The target was the (deoxy)nucleoside triphosphate pyrophosphohydrolase of Saccharicrinis aurantiacus.

Target sequence: MNEIHVSCAIIIKNDKILLAQRSINMQHPLLFEFPGGKIEENESPEESIQREIIEELSCTITIHEKLPLFRHNYNNRAIVLHPFICHIKTGTAVNLEHRQIVWSEFNKLSTFEWVEADIAIYEYLTEKYTTLKNECFKDDY

Starting nanobody, numbered sequentially along the chain: EVQLVESGGGLVQAGGSLRLSCVASGIDISTRVMAWYRQPPGNERDWVATIYQDETGYADSVKGRFTVSRDNAKNTLYLQMNSLEPEDTATYYCWDRKNKIWGQGTLVTVSS

The predicted pose of the binder on its target:
Amino acid sequence: MNEIHVSCAIIIKNDKILLAQRSINMQHPLLFEFPGGKIEENESPEESIQREIIEELSCTITIHEKLPLFRHNYNNRAIVLHPFICHIKTGTAVNLEHRQIVWSEFNKLSTFEWVEADIAIYEYLTEKYTTLKNECFKDDY
Amino acid sequence: EVQLVESGGGLVQAGGSLRLSCVASGIDISTRVMAWYRQPPGNERDWVATIYQDETGYADSVKGRFTVSRDNAKNTLYLQMNSLEPEDTATYYCWDRKNKIWGQGTLVTVSS
């Protein structure tokens, strides 16, 4: 089974997460995803996500944390997602490639229609922040 | 009970045209994300085209040759296929994204 490695960014600002909606001309059209893309040969996952965010959103990011890898199996291949918690370093996110971008609250993530591969990631985020908030999560980051 | 019934497939020579139909019942296609997929022999289903409201989208392999449309009064989705090539040979399915329901498919064979 072939593996395709994909980086993605969980960009957080003011307690919201940046989501991107795929265009009608893309496979899995009109579904929501975390921005990112295929990791290219001779490129680290960190280099990949930095490049992808410039290409898709015209801004730069600082990587705060690397999350566990998430694997989603299709019939003849697997997608291995490399998710990173990020903050915007320079610029403002401008939609260059998607139908739209949306800043969502953490507790609203389940209200979107998601690309199947990204579901495990948003569920992980929801569970992580709910658990930390219930333990009186007072310190940001 | 949502049903989708494709028709219009058949044998056609390369360079030819076909128009596929998908008659829907149990849903109103005018409010839905509707799509065409195709499954070449021995392969997985591939996305072909999507229609939502007044918007249409196409896979690169068919762009400029295929057109998706609908007739809301007949609750019917169409795929006009022009300049057909042997690699377009496949079983074509219409799909309702909300209910995740497929039709039974209609076979298109393009001979060289």

All structures and outcomes described here were computational predictions, not laboratory measurements.

The T50S/K98F variant was predicted to bind more weakly than the starting design, which served as the template. In CDR2, T50 had rested against I24 and P29 of a target loop, whereas K98 in CDR3 had no consistent partner. The variant could not be placed reliably on the target, so the effects of removing a methyl group and adding an aromatic ring remained unresolved.

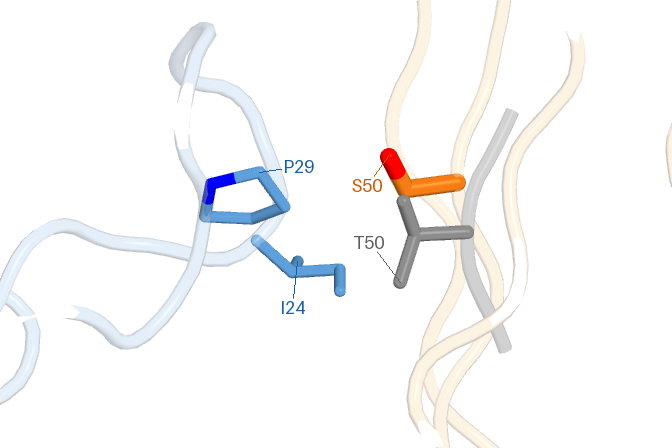
The T50S swap near target I24 and P29, with the old side chain in gray, the new one in orange and target residues in blue. Each close-up shows one of several predicted models, with close polar atoms joined by dashes; only those that persist from model to model count as bonds in the text.

T50Q/R97L was predicted to be deleterious. In CDR3, R97 had hydrogen-bonded to the backbone of target P29, lain against L31 and formed a salt bridge with E113. Leucine could supply neither polar interaction, and glutamine may have been too long for the space beside target I24 and P29, although no dependable complex emerged to show this.

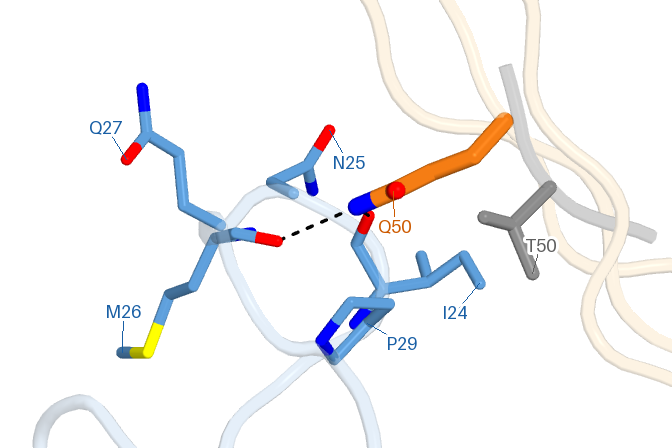
T50Q beside target I24, N25, M26, Q27 and P29.

Weaker binding was also predicted for V33R/Y52G/Y58F. V33 in CDR1 had grazed target L30, while in CDR2, Y52 had leaned on that leucine and Y58 had made a backbone hydrogen bond to target N25. The binding mode became uncertain. Removing an aromatic ring and adding a charge beside a hydrophobic residue offered a plausible explanation.

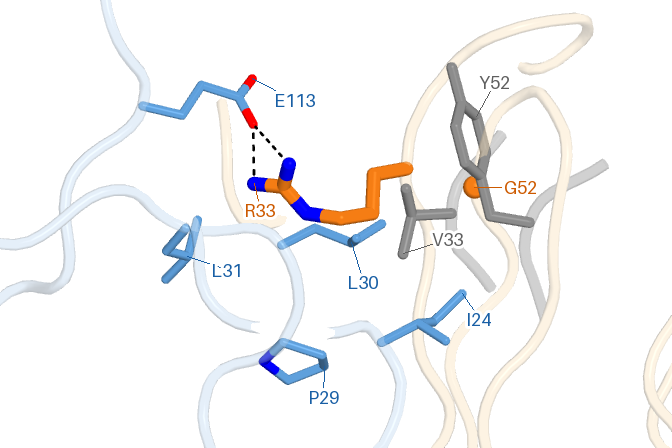
V33R and Y52G with target I24, P29, L30, L31 and E113.

The G57D/Y58W/R97E variant was predicted to weaken binding. G57 in CDR2 had only brushed target I24 and N25, next to the hydrogen bond from binder Y58. Glutamate at position 97 reversed the charge facing target E113, potentially turning attraction into repulsion, but without a credible pose no swap could be singled out.

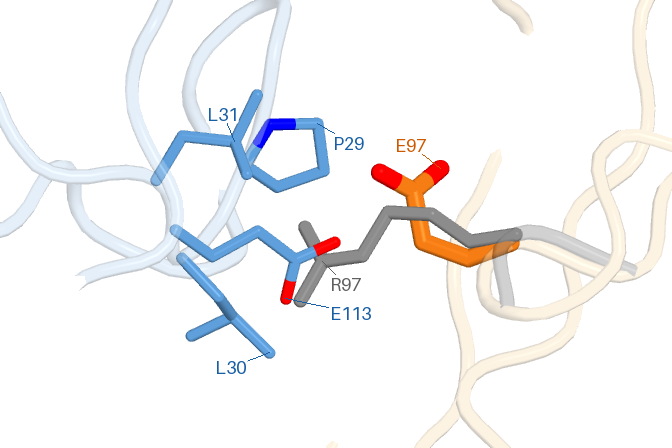
R97E near target P29, L30, L31 and E113, with the variant laid onto the earlier design's pose.

Y52R/R97E was likewise predicted to be deleterious, and its placement was unreliable. It repeated the charge reversal near target E113 and replaced the ring against target L30 with a flexible, charged side chain. Either could have been unfavorable.

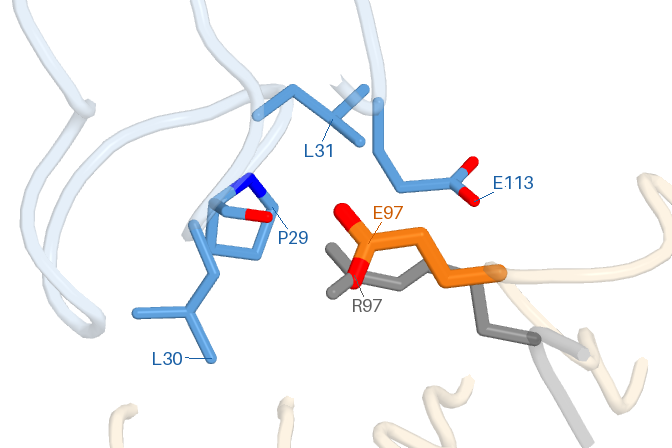
R97E with target P29, L30, L31 and E113.

T50S/R97Q was predicted to strengthen binding greatly and became the template. Q97 retained the hydrogen bond to the target's P29 backbone and the contact with L31, but gave up the salt bridge to E113. S50 met target I24 and P29 more lightly than threonine had, and binder Y58 lost its hydrogen bond to N25. These reduced contacts did not explain the gain. They did suggest that the salt bridge was dispensable, and that the effect of T50S depended on its accompanying swap.

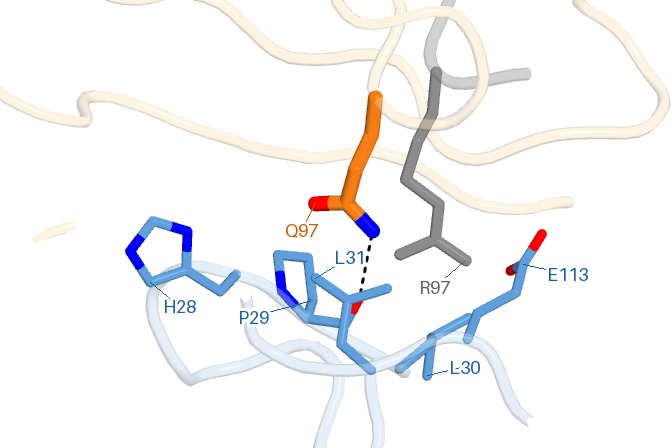
R97Q among target H28, P29, L30, L31 and E113.

For E55Y/K98R, the prediction was much weaker binding. E55 in CDR2 had lain against target I24 and paired with R99 on a target strand, while K98 had only skimmed target E113. No trustworthy pose remained. Because arginine preserved the charge at position 98, loss of the E55 salt bridge was the more obvious suspect, though it was not tested alone.

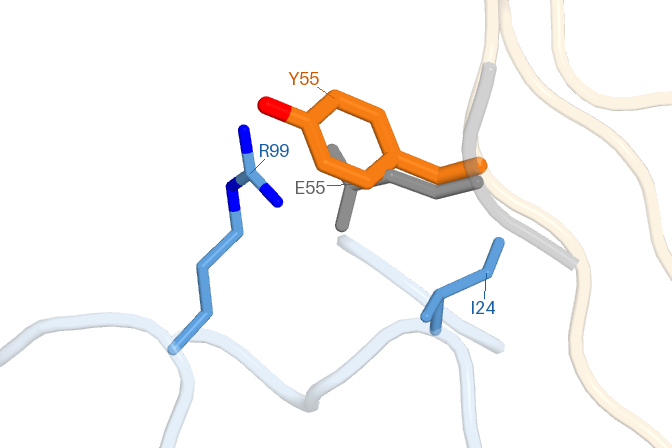
E55Y beside target I24 and R99.

Y58F/Q97P/K98F was predicted to be beneficial and was adopted as the template. F58 grazed target N25 much as tyrosine had. P97 gave up glutamine's hydrogen bond but nestled against target P29 and L31, and F98 replaced a glancing lysine contact with packing across target L30, L31 and E113. Binder S50 also settled against I24 and P29, and framework Y37 gained a hydrogen bond to the target's H28 backbone. The nonpolar CDR3 pair appeared to suit the leucines of this target strand. K98F had earlier featured in an unfavorable variant that retained R97, so its value probably depended on context.

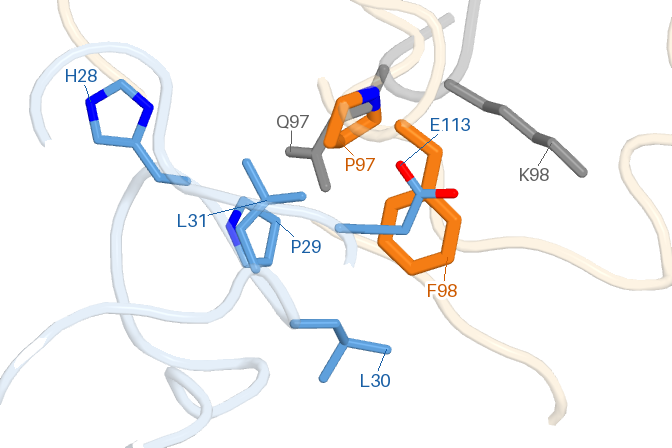
Q97P and K98F with target H28, P29, L30, L31 and E113.

G57T/F98N was predicted to weaken binding sharply. Threonine added bulk where glycine had just reached target I24 and N25, and asparagine replaced the ring spanning target L30, L31 and E113. The complex could no longer be modelled with confidence, consistent with either crowding in CDR2 or lost hydrophobic cover from CDR3.

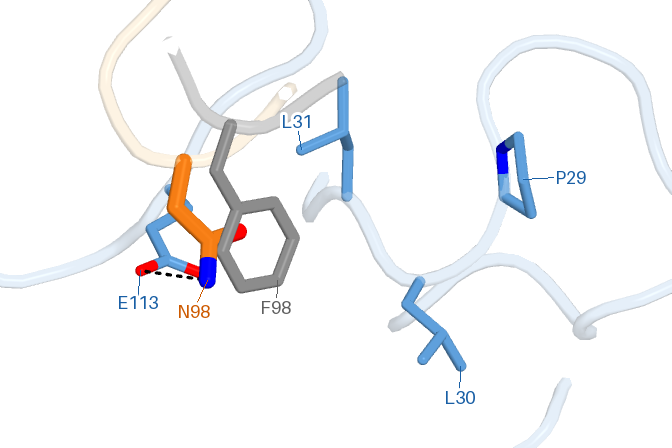
F98N near target P29, L30, L31 and E113.

The T31I/Q53R variant was predicted to be essentially neutral and was not carried forward. Neither binder position, 31 in CDR1 or 53 in CDR2, engaged the target consistently before or after the swaps, which probably explained why the added hydrophobicity and charge mattered little.

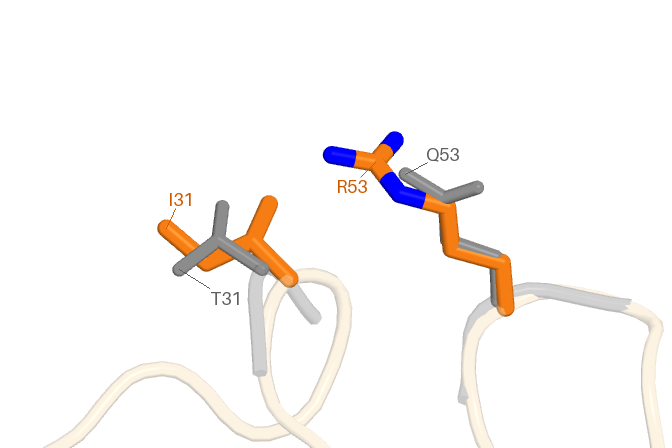
T31I and Q53R, with no target residue close enough to be drawn.

Y52F/F98K was predicted to be strongly deleterious. Position 52 kept the ring that had met target L30 but lost its hydroxyl, and position 98 returned to lysine, removing the aromatic surface against target L30, L31 and E113. No reliable pose was obtained. Earlier templates had accommodated K98, so phenylalanine may have mattered particularly alongside P97, or the Y52 hydroxyl may have had an unseen role.

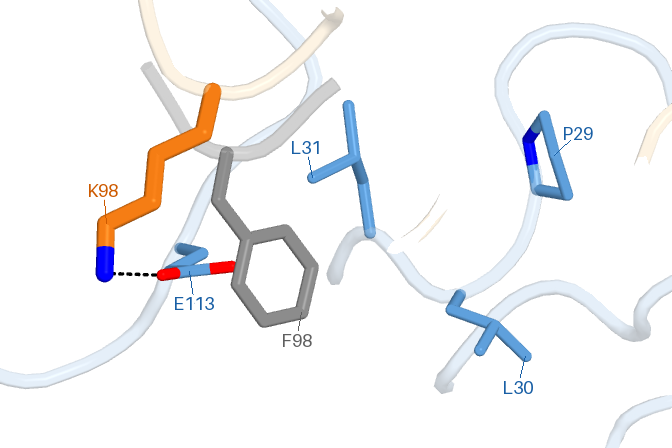
F98K beside target P29, L30, L31 and E113.

I51R/N99S was predicted to strengthen binding, and both swaps entered the template. R51 in CDR2 brushed target I24 just as isoleucine had, and binder position 99 in CDR3 had no lasting target contact as either asparagine or serine. The contacts therefore left the improvement unexplained.

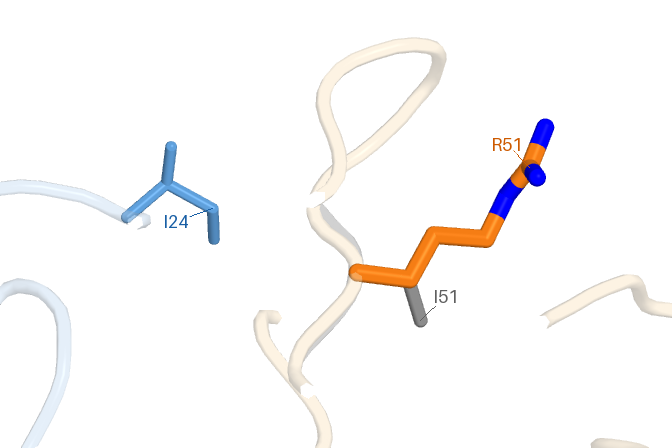
I51R near target I24.

A large loss of binding was predicted for S50T/Y52W. Both swaps enlarged CDR2 residues already in contact with the target, S50 with I24 and P29 and Y52 with L30, and the variant's orientation became uncertain. Since threonine had fitted in the starting design, tryptophan was the likelier source of crowding, although the two were not separated.

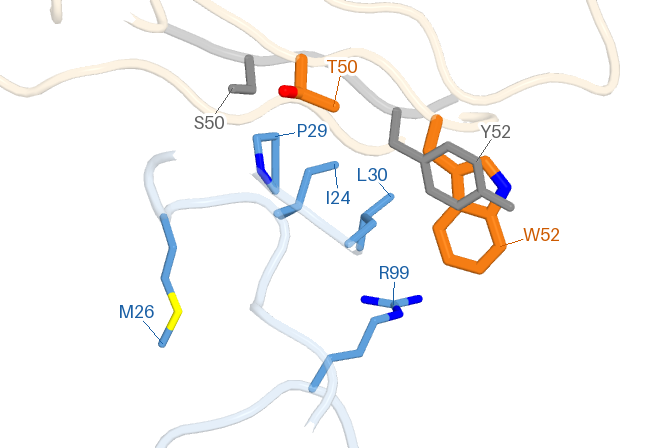
S50T and Y52W with target I24, M26, P29, L30 and R99.

S50M/T56W was predicted to be highly deleterious. Methionine lengthened the side chain that fitted against target I24 and P29, and tryptophan replaced a CDR2 threonine that had only skimmed target I24 and N25. No convincing complex resulted, perhaps because there was little room for such bulk along this target loop.

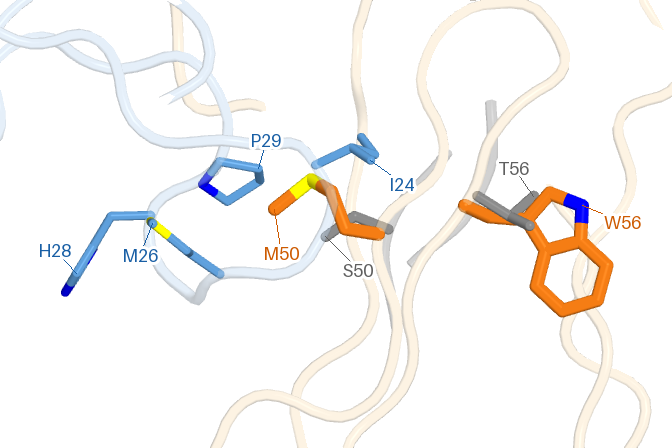
S50M and T56W near target I24, M26, H28 and P29, with the variant laid onto the earlier design's pose.

The G57L/F58E variant was predicted to weaken binding markedly. L57 pressed against target I24 and N25 more fully than glycine had, E58 lost the faint contact with N25, and the nanobody shifted. Binder V33 and Y52 now met target I24, and S50 hydrogen-bonded to its backbone. In exchange, the framework lost the hydrogen bond from Y37 to target H28 and the packing of E44 against target R77 and of W47 against target M26. Extra contact around I24 apparently could not compensate for displacing the framework.

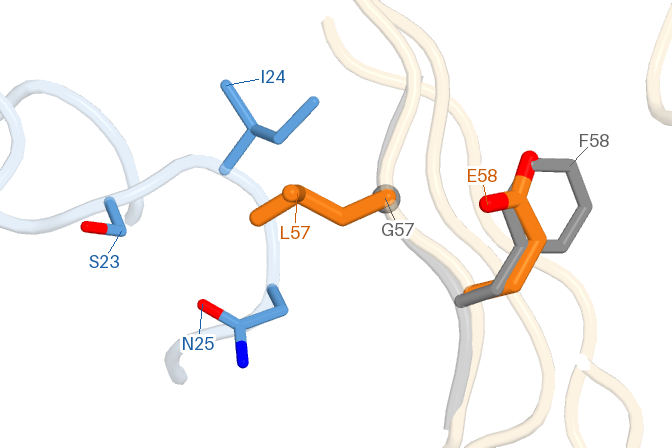
G57L and F58E beside target S23, I24 and N25, with the old binder laid onto the new pose.

Much weaker binding was predicted for R51I/P97Q/F98R. I51 had no consistent contact where arginine had grazed target I24. Q97 recovered its hydrogen bond to the target's P29 backbone and still touched L31, but R98 engaged none of phenylalanine's partners, not even the acidic E113. Binder Y37 lost its bond to target H28, and S50 its packing against I24 and P29. These contacts had appeared together with P97 and F98, suggesting that the pair helped seat the rest of the nanobody.

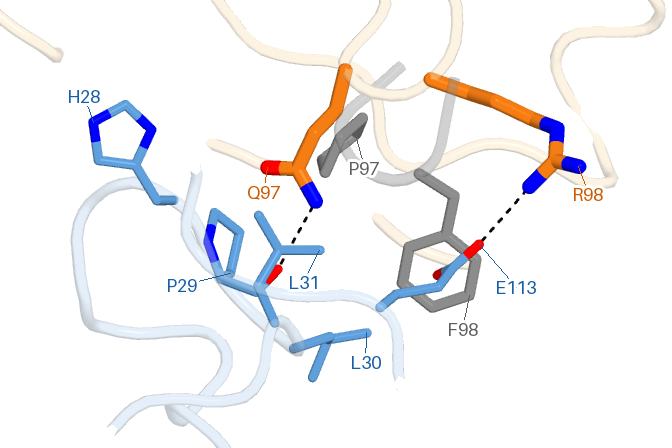
P97Q and F98R with target H28, P29, L30, L31 and E113.

E55I/W95S/K100R was predicted to be severely deleterious. Isoleucine could not maintain the E55 salt bridge to target R99, and serine removed the CDR3 ring that had rested on target H28. Arginine altered the reach of K100, also in CDR3, which had hydrogen-bonded to the target's W114 backbone and lain against its helical E116. With no dependable pose, the loss could not be apportioned.

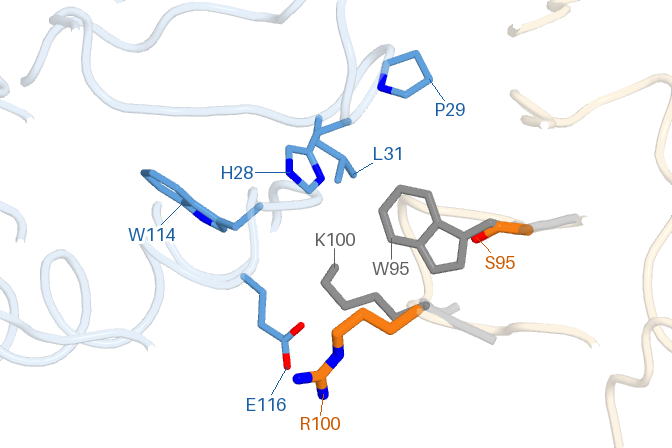
K100R and W95S near target H28, P29, L31, W114 and E116, with the variant laid onto the earlier design's pose.

A35I/Y52R was predicted to weaken binding substantially and could not be positioned reliably. A35 in CDR1 had only just reached target P29, so a branched side chain may have crowded it. Arginine again replaced the tyrosine against target L30, presumably a poor match for that nonpolar surface.

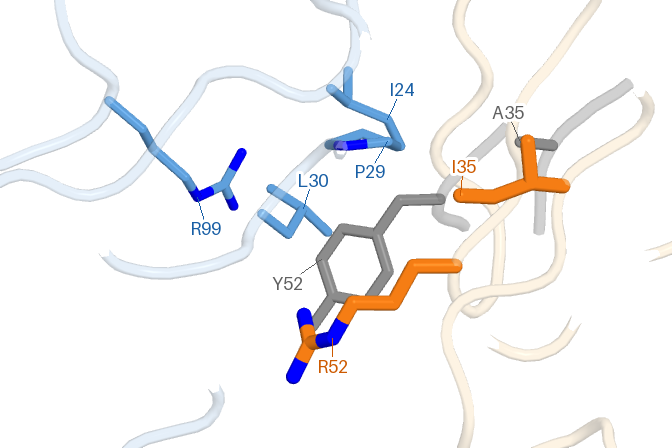
Y52R and A35I with target I24, P29, L30 and R99.

The best design was the template established by I51R/N99S, which differed from the start by T50S/I51R/Y58F/R97P/K98F/N99S. Its interface was modelled with confidence, and it was predicted to bind far more strongly than the starting nanobody.

Final sequence: EVQLVESGGGLVQAGGSLRLSCVASGIDISTRVMAWYRQPPGNERDWVASRYQDETGFADSVKGRFTVSRDNAKNTLYLQMNSLEPEDTATYYCWDPFSKIWGQGTLVTVSS

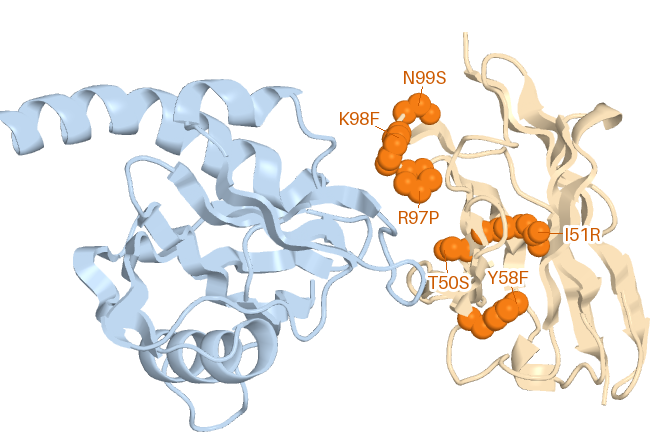
The whole final complex, with the target in pale blue, the binder in pale orange and side chains that differ from the start as orange spheres.

Overall, the predictions favored a binder that covered target P29, L30 and L31 with nonpolar surface, supplied by V33, the Y52 ring and the paired P97 and F98. A small residue at binder position 50, here serine, suited the space beside target I24 and P29. Around this core, framework W47 lay along target N25 to Q27, framework E44 met N76 and R77, and binder W95 and Y37 engaged H28 through packing and a backbone hydrogen bond. An acidic residue at binder position 55 complemented target R99, and K100 reached target W114 and E116. R51 and S99 were favored together, for reasons the contacts did not reveal.

The predictions disfavored variants that replaced binder Y52 or E55, introduced an acid at position 97, exchanged F98 for a polar or charged residue, or added bulk at positions 35, 50, 56 or 57. Because every variant combined swaps, these preferences remained inferences, but together they favored close nonpolar fit and an undisturbed framework over a salt bridge to target E113.